# Side-chain replacements in a nanobody against an actinomycete DUF4288 protein

The nanobody covers a surface of an Actinomycetes DUF4288 domain-containing protein made up of a tryptophan-bearing loop, neighbouring strands, one side of a helix and a loop near the C terminus. All structures and binding changes described here are computed predictions, not measurements.

Target sequence: MSDQVGGWYSVRCIFRWTTWQDTPFEERILLWQAQSLRDAIALAESEAREYAQGNQVDYVGLAQAYALPTANEIGSGVEVFSLLRDSELPPDEYLSSYFDTGRERLGDLDPEDA

Starting nanobody: EVQLQASGGGLVQPGGSLRLSCAASGITFIPSNTSWYRQAPGKQREVVATIFSNGQTLYQDSVEGRFTISRDMAKNTVYLQMNSLKPEDTAVYFCNAFITYGGSKQYWGQGTQVTVSS

Structure prediction before any mutation:
């Protein structure tokens, strides 16, 4: 007999807000406790469909699922995602090609200058 | 239990302003998003503005530049500042929140009437 708490998984699901003029994409990463990656994906996609239906947006699909390296507690400093990507780009071009493209909609967390 | 209380409606002349409030109680998490919807007599309910947990906002074209959605985290309240009001803004306004914890769940406030009349 063992403690069957299950592992932790992070799952990224993609949505498109089609009821708005610009139709932006939204990426949501949720943490799930489950007995397997397959079970975590099932939980995540069920939630994604409920979220999409309630907001009247399109669920585009699952982008990534990741088994967290911890089985115990979610806390400060816990790794929730890791990805290796092959690229020949220099570091600054890598960042501007994949992350800081200028097309991200970000909230105003610090309205004054930094 | 999560409850949303919408208030701030009233009668106003064209060009006037109103501020609607959506106060949330019974929550321990910032909603994934909070939206204002409106429904005019004989018409379908339509979304007007949305604010996300990260502070990003979306507006319906007909209100962009005139309405501002904002949030006061200390009061668990979302506001809709409505400026330059027009008769076509007349509707019952509802607030809606999606709270994500163990899944997503949607909550609706009661409506508040906004009437813009000359």
């Amino acid at each position: 007999m063992s403690d069957q708490v299950g592992g932790w998984y992070s799952v990224r699901c993609i949505f498109r807000w089609t009821t708005w003029q610009d139709t932006p994409f939204e990426e949501r990463i949720l943490l799930w406790q489950a007995q397997s990656l397959r079970d975590a994906i099932a939980l995540a996609e069920s939630e994604a469909r409920e979220y999409a239906q309630g907001n009247q947006v399109d669920y585009v699909g699952l982008a990534q699922a990741y088994a967290l390296p911890t089985a115990n507690e979610i806390g400060s400093g816990v790794e929730v995602f890791s990805l290796l990507r092959d690229s020949e780009l220099p570091p600054d071009e890598y960042l501007s090609s994949y992350f800081d493209t200028g097309r991200e909609r970000l909230g105003d967390l610090d309205p004054e200058d930094a | 239990e999560v409850q949303l209380q919408a208030s701030g409606g009233g009668l106003v002349q064209p060009g006037g302003s109103l501020r609607l409030s959506c106060a949330a109680s019974g929550i321990t998490f910032i909603p994934s998003n909070t939206s204002w919807y409106r429904q005019a007599p004989g018409k379908q309910r339509e979304v007007v503005a949305t604010i996300f947990s990260n502070g990003q906002t979306l507006y319906q074209d007909s209100v962009e530049g005139r309405f501002t959605i904002s949030r006061d985290m200390a009061k668990n309240t979302v506001y809709l500042q409505m400026n330059s009001l027009k008769p076509e803004d007349t509707a019952v306004y509802f607030c809606n929140a999606f709270i994500t914890y163990g899944g997503s769940k949607q909550y609706w406030g009661q409506g508040t009437q906004v009437t813009v009349s000359s």

Residues are numbered sequentially along each chain, without an antibody numbering scheme. In the starting model, CDR2 residues T50, F52 and L58 gather around target W17 and W20, while binder Q56 reaches target R105 and L106. N33 in CDR1 and F98 in CDR3 meet the target helix at Y51 and N55, and CDR3 residues T100 and S104 hydrogen-bond to target R28. Each round alters the working design, meaning the best nanobody so far.

## 1. Positions 32, 54 and 106

The replacements are S to Q at position 32, N to L at position 54 and Q to H at position 106. Together they are predicted to be severely damaging. The original residues, one in each CDR, only graze the target: S32 at R28 and Y51, N54 along the C-terminal loop, and Q106 at G54. The variant cannot be placed reliably, and such light contacts do not explain the loss. The starting sequence remains the working design.

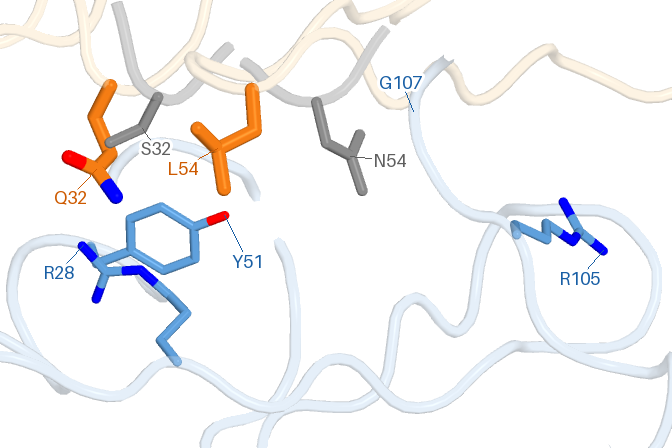
N to L at position 54 and S to Q at position 32, with old side chains in gray, new ones in orange, and target R28, Y51, R105 and G107 in blue. In every panel, a dashed line is a polar contact in that particular model; the description keeps to bonds found in a majority of the models.

## 2. Positions 32 and 33

With S to T at position 32 and N to T at position 33, both in CDR1, the variant ranks lower and is dropped. Binder N33 hydrogen-bonds to target Y51 and N55, whereas T33 engages only Y51. Position 32 stays peripheral. Binder Q106 gains a bond to the target G54 backbone, but binder T50 leaves target W20 and binder T100 loses its bond to target R28. These scattered losses may outweigh the gain.

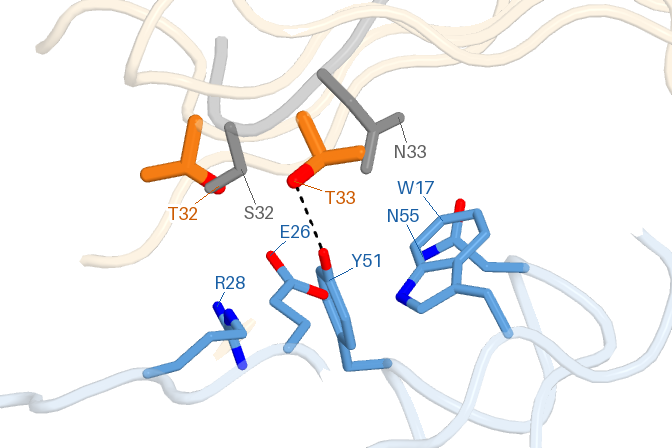
N to T at position 33 and S to T at position 32, with target W17, E26, R28, Y51 and N55.

## 3. Positions 58 and 106

Pairing L to Q at position 58 with Q to N at position 106 is expected to hurt greatly, so neither is kept. Binder L58 lies against target W17, W20 and P24, and the variant has no dependable binding geometry. A polar amide may suit that nonpolar patch poorly, although this round does not separate the two replacements.

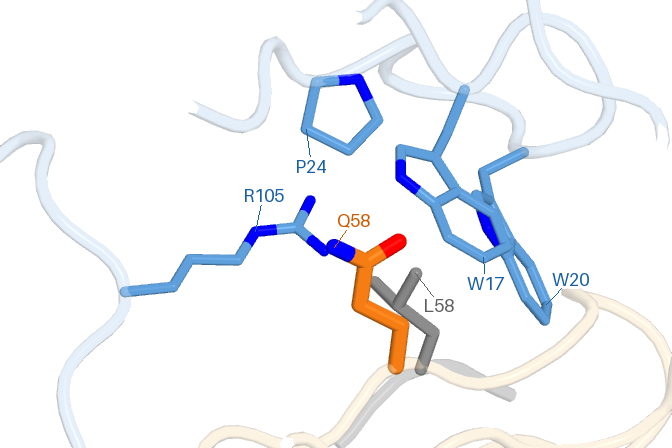
L to Q at position 58, with target W17, W20, P24 and R105.

## 4. Positions 58 and 104

This round combines L to F at position 58 with S to A at position 104, and the variant ranks far lower. Its placement is uncertain, leaving two plausible causes. A rigid phenyl ring may crowd the target tryptophans, and alanine lacks the hydroxyl with which binder S104 can bond to target R28 and E47. The working design stands.

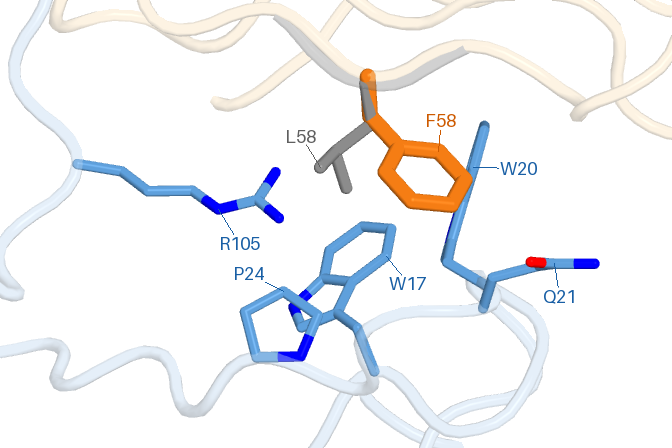
L to F at position 58, laid onto the earlier design's pose, with target W17, W20, Q21, P24 and R105.

## 5. Positions 32 and 58

S to N at position 32 and L to I at position 58 are jointly predicted to be very damaging, and both are discarded. No trustworthy complex emerges. Isoleucine is as hydrophobic as leucine but branches closer to the backbone, so shape may matter beside target W17 and W20. The CDR1 replacement could also be responsible.

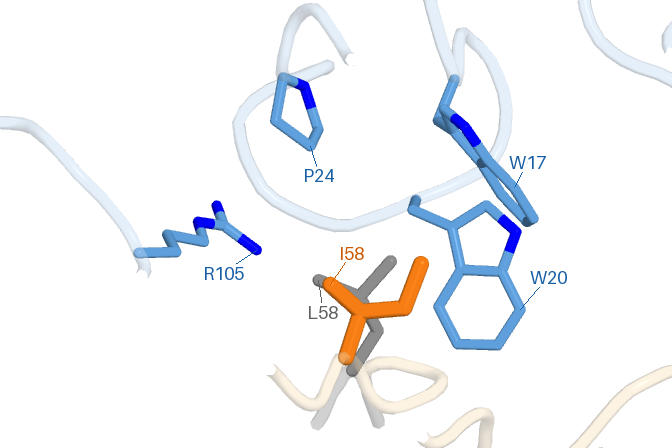
L to I at position 58, with target W17, W20, P24 and R105.

## 6. Positions 33, 50 and 58

The replacements are N to I at position 33, T to L at position 50 and L to M at position 58. The set is predicted to be advantageous, and all three enter the working design.

Binder I33 trades hydrogen bonds to target Y51 and N55 for packing against both, and also reaches target W17. Binder L50 touches both target tryptophans, where threonine meets only W20. Binder M58 keeps both but gives up target P24. Fuller nonpolar coverage of W17 plausibly outweighs this and the lost contacts of binder Q56 with target L106 and binder F98 with target G54. The round cannot assign the gain to any one replacement.

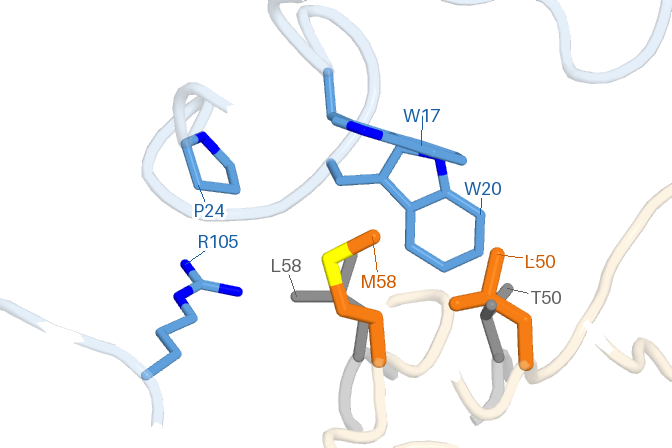
L to M at position 58 and T to L at position 50, with target W17, W20, P24 and R105.

## 7. Position 98

F to H at position 98 is predicted to be tolerated, with little change in rank. Histidine preserves the packing against target Y51 and adds a hydrogen bond to target N55, while binder Q106 engages target G54. A polar ring apparently serves about as well here, but the extra bonds bring no clear benefit, and the working design retains F98.

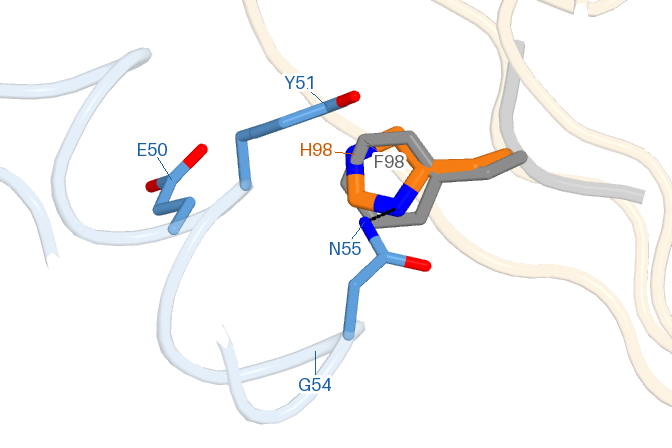
F to H at position 98, with target E50, Y51, G54 and N55.

## 8. Positions 53 and 54

In CDR2, S to T at position 53 and N to R at position 54 leave the rank about level and are not adopted. Position 53 has no persistent contact in either form. Binder R54 bonds to target D108, but backbone to backbone, which requires no positive charge. Binder Q56 shifts from target R105 to G107, apparently an even exchange.

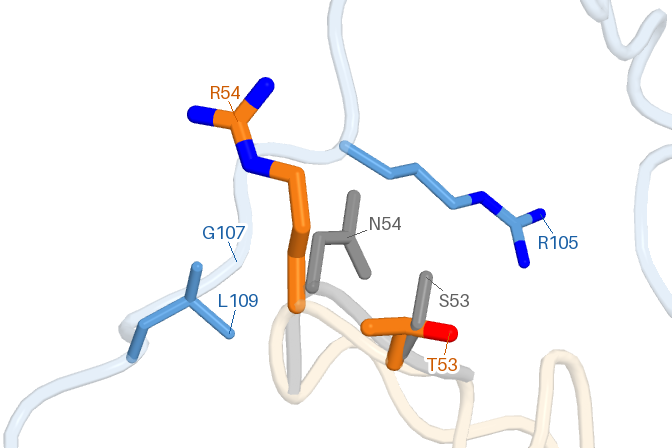
N to R at position 54 and S to T at position 53, with target R105, G107 and L109.

## 9. Position 33

I to R at position 33 is expected to hurt badly. Arginine touches and hydrogen-bonds to target N55 but loses isoleucine's packing against target W17 and Y51. As a lone replacement, it suggests that the space between these rings suits a compact nonpolar group much better than a long, charged one. Binder I33 stays.

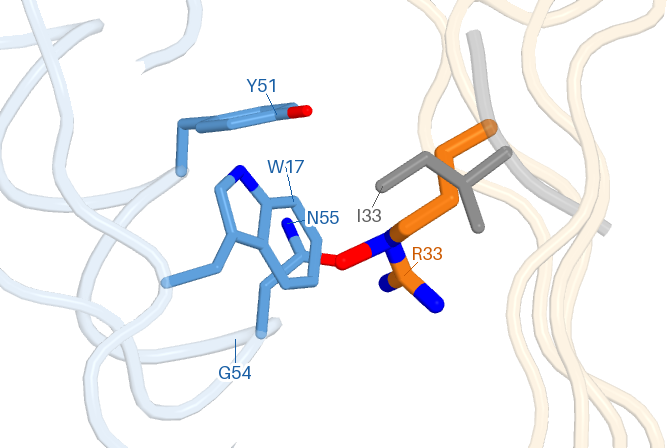
I to R at position 33, with target W17, Y51, G54 and N55.

## 10. Positions 33, 52 and 58

A variant carrying I to V at position 33, F to Y at position 52 and M to R at position 58 ranks far lower and is set aside. All three original residues touch target W17. Shortening one, adding a hydroxyl to another and charging the third may break up that nonpolar cluster, but the modelled complex is too uncertain to confirm this.

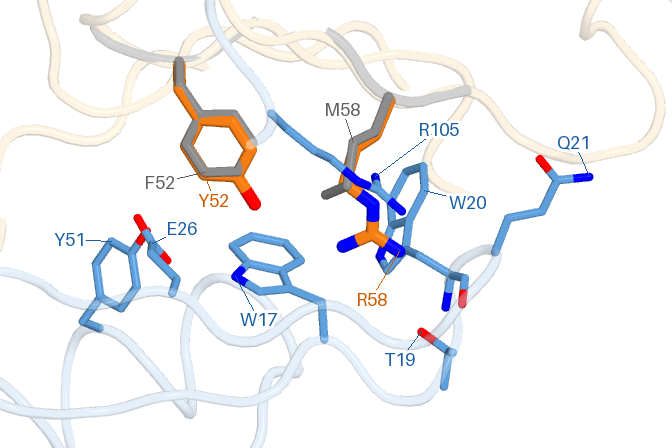
M to R at position 58 and F to Y at position 52, laid onto the earlier design's pose, with target residues including W17, W20, E26 and Y51.

## 11. Position 106

Q to N at position 106 is expected to help and joins the working design. In CDR3, glutamine only brushes target G54. Asparagine packs against it and hydrogen-bonds to both its backbone and target N55, while binder F98 gains contact with N55. The shorter side chain seems to position its amide better at the end of the helix. The same replacement appears in round 3, which points to glutamine at position 58 as the likelier problem there, although the surrounding sequence differs.

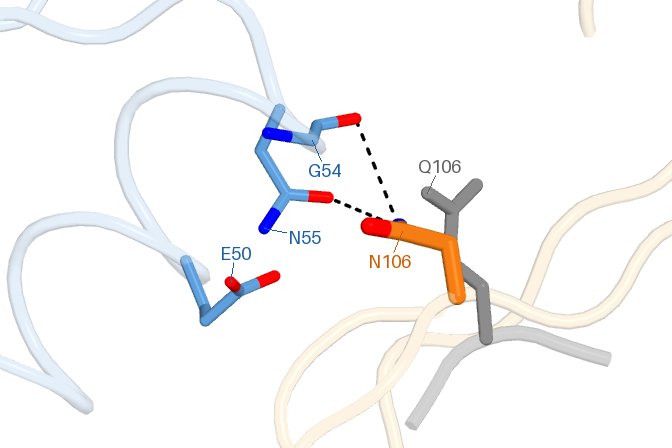
Q to N at position 106, with target E50, G54 and N55.

## 12. Positions 33, 52 and 106

I to V at position 33, F to V at position 52 and N to E at position 106 are together predicted to be highly damaging, and none is retained. The variant finds no convincing placement. The smaller valines may leave gaps around target W17, and glutamate cannot donate a hydrogen bond to the helix end as asparagine can.

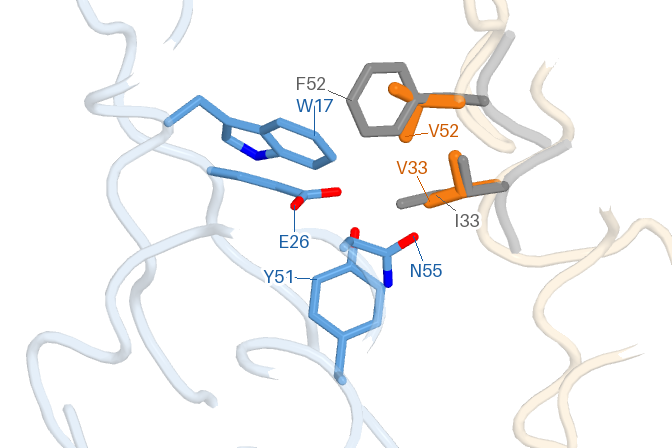
I to V at position 33 and F to V at position 52, with target W17, E26, Y51 and N55.

## 13. Positions 50 and 52

With L to F at position 50 and F to L at position 52, the nanobody ranks far lower, leaving the working design unchanged. Binder L50 spans target W17 and W20, and binder F52 meets target W17 and E26. The contacts after the swap cannot be established. Since composition is identical, the location of each shape appears to matter beyond overall hydrophobicity.

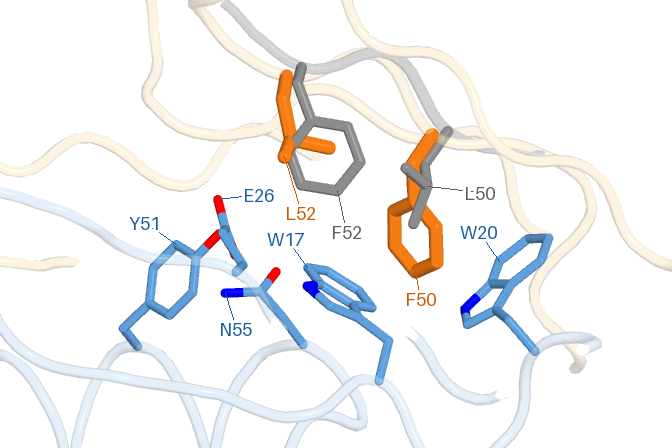
L to F at position 50 and F to L at position 52, with target W17, W20, E26, Y51 and N55.

## 14. Positions 56 and 98

Combining Q to L at position 56 with F to N at position 98 gives a variant that ranks higher and becomes the working design. Binder L56 rests against target R105 as glutamine does, and the smaller N98 keeps target Y51 and N55 while releasing E50.

Elsewhere, binder framework residue Q60 bonds to the target T19 backbone, and binder T100 bonds to target R28 and packs against L30. Binder F52 loses target E26, and binder S104 loses its bond to target E47. The benefit may come from a resettling of the interface, and neither replacement can be credited alone.

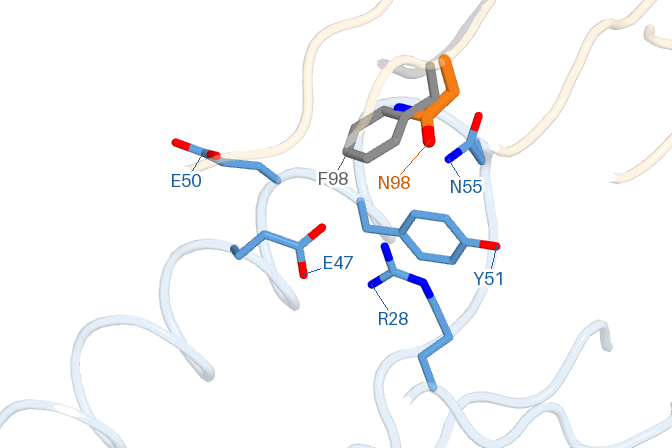
F to N at position 98, with target R28, E47, E50, Y51 and N55.

## 15. Position 58

M to L at position 58, restoring the starting residue, is expected to hurt. Both side chains touch target W17 and W20, and binder L56 even gains target G107, so the contacts do not explain the decline. Unbranched, flexible methionine may fit the rings more comfortably, and it is kept.

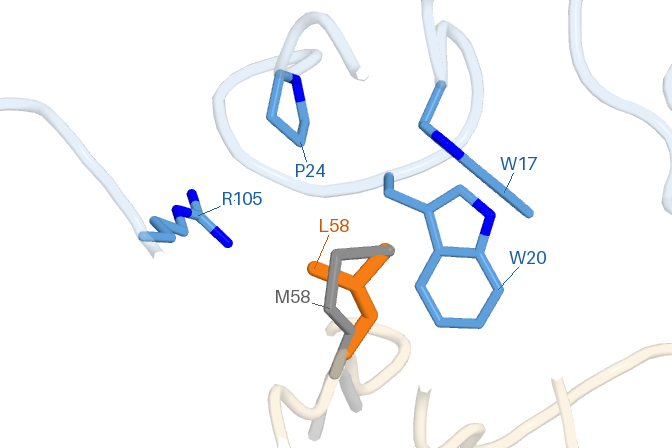
M to L at position 58, with target W17, W20, P24 and R105.

## 16. Positions 56, 58 and 103

The replacements are L to Q at position 56, M to L at position 58 and G to S at position 103. The variant ranks lower and is not carried forward. Binder Q56 spreads across target R105, L106 and G107, binder L58 keeps both tryptophans, and position 103 in CDR3 stays marginal. Binder F52 regains target E26 and binder T57 bonds to target R105, but the bond from binder Q60 to target T19 disappears. Leucine at position 58, unfavorable alone in round 15, may account for the decline.

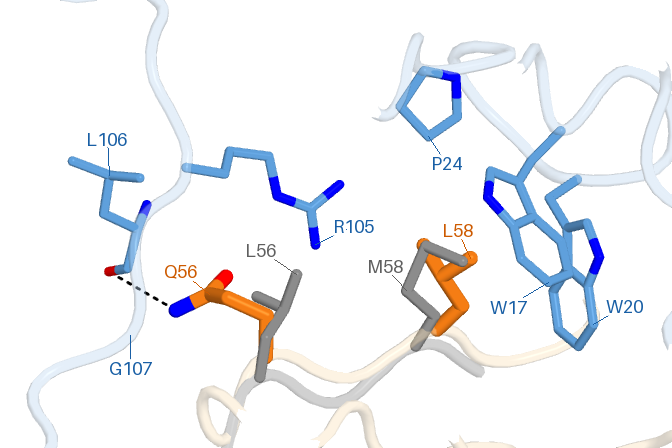
M to L at position 58 and L to Q at position 56, with target W17, W20, P24, R105, L106 and G107.

## The resulting design and the target's preferences

The best design is that of round 14, which ranks far higher than the start and has a confidently predicted interface. It carries I33, L50 and M58 from round 6, N106 from round 11, and L56 and N98 from round 14.

Final nanobody: EVQLQASGGGLVQPGGSLRLSCAASGITFIPSITSWYRQAPGKQREVVALIFSNGLTMYQDSVEGRFTISRDMAKNTVYLQMNSLKPEDTAVYFCNANITYGGSKNYWGQGTQVTVSS

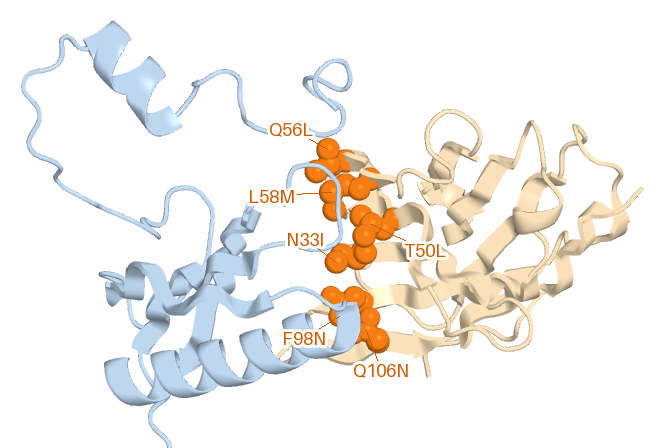
The whole final complex, with the target in pale blue, the binder in pale orange and side chains that differ from the start as orange spheres.

The predictions favor a closely fitted nonpolar cluster over target W17 and W20: isoleucine at binder position 33, leucine at 50, phenylalanine at 52 and methionine at 58, supported by framework V47. The evidence for F52 is indirect, since it is only ever replaced alongside other residues.

Around this core, they favor small polar side chains. Binder N106 bonds to the helix end at target G54 and N55, binder N98 and S104 lie along the helix, and binder T100 bonds to target R28. Leucine at binder position 56, against target R105, is favored together with N98.

The predictions argue against arginine at position 33 and leucine in place of M58. Less directly, they disfavor charge, added polarity, shrinkage or relocated bulk in the tryptophan-facing cluster. An added hydrogen bond is not expected to help when it costs packing against the target's aromatic rings.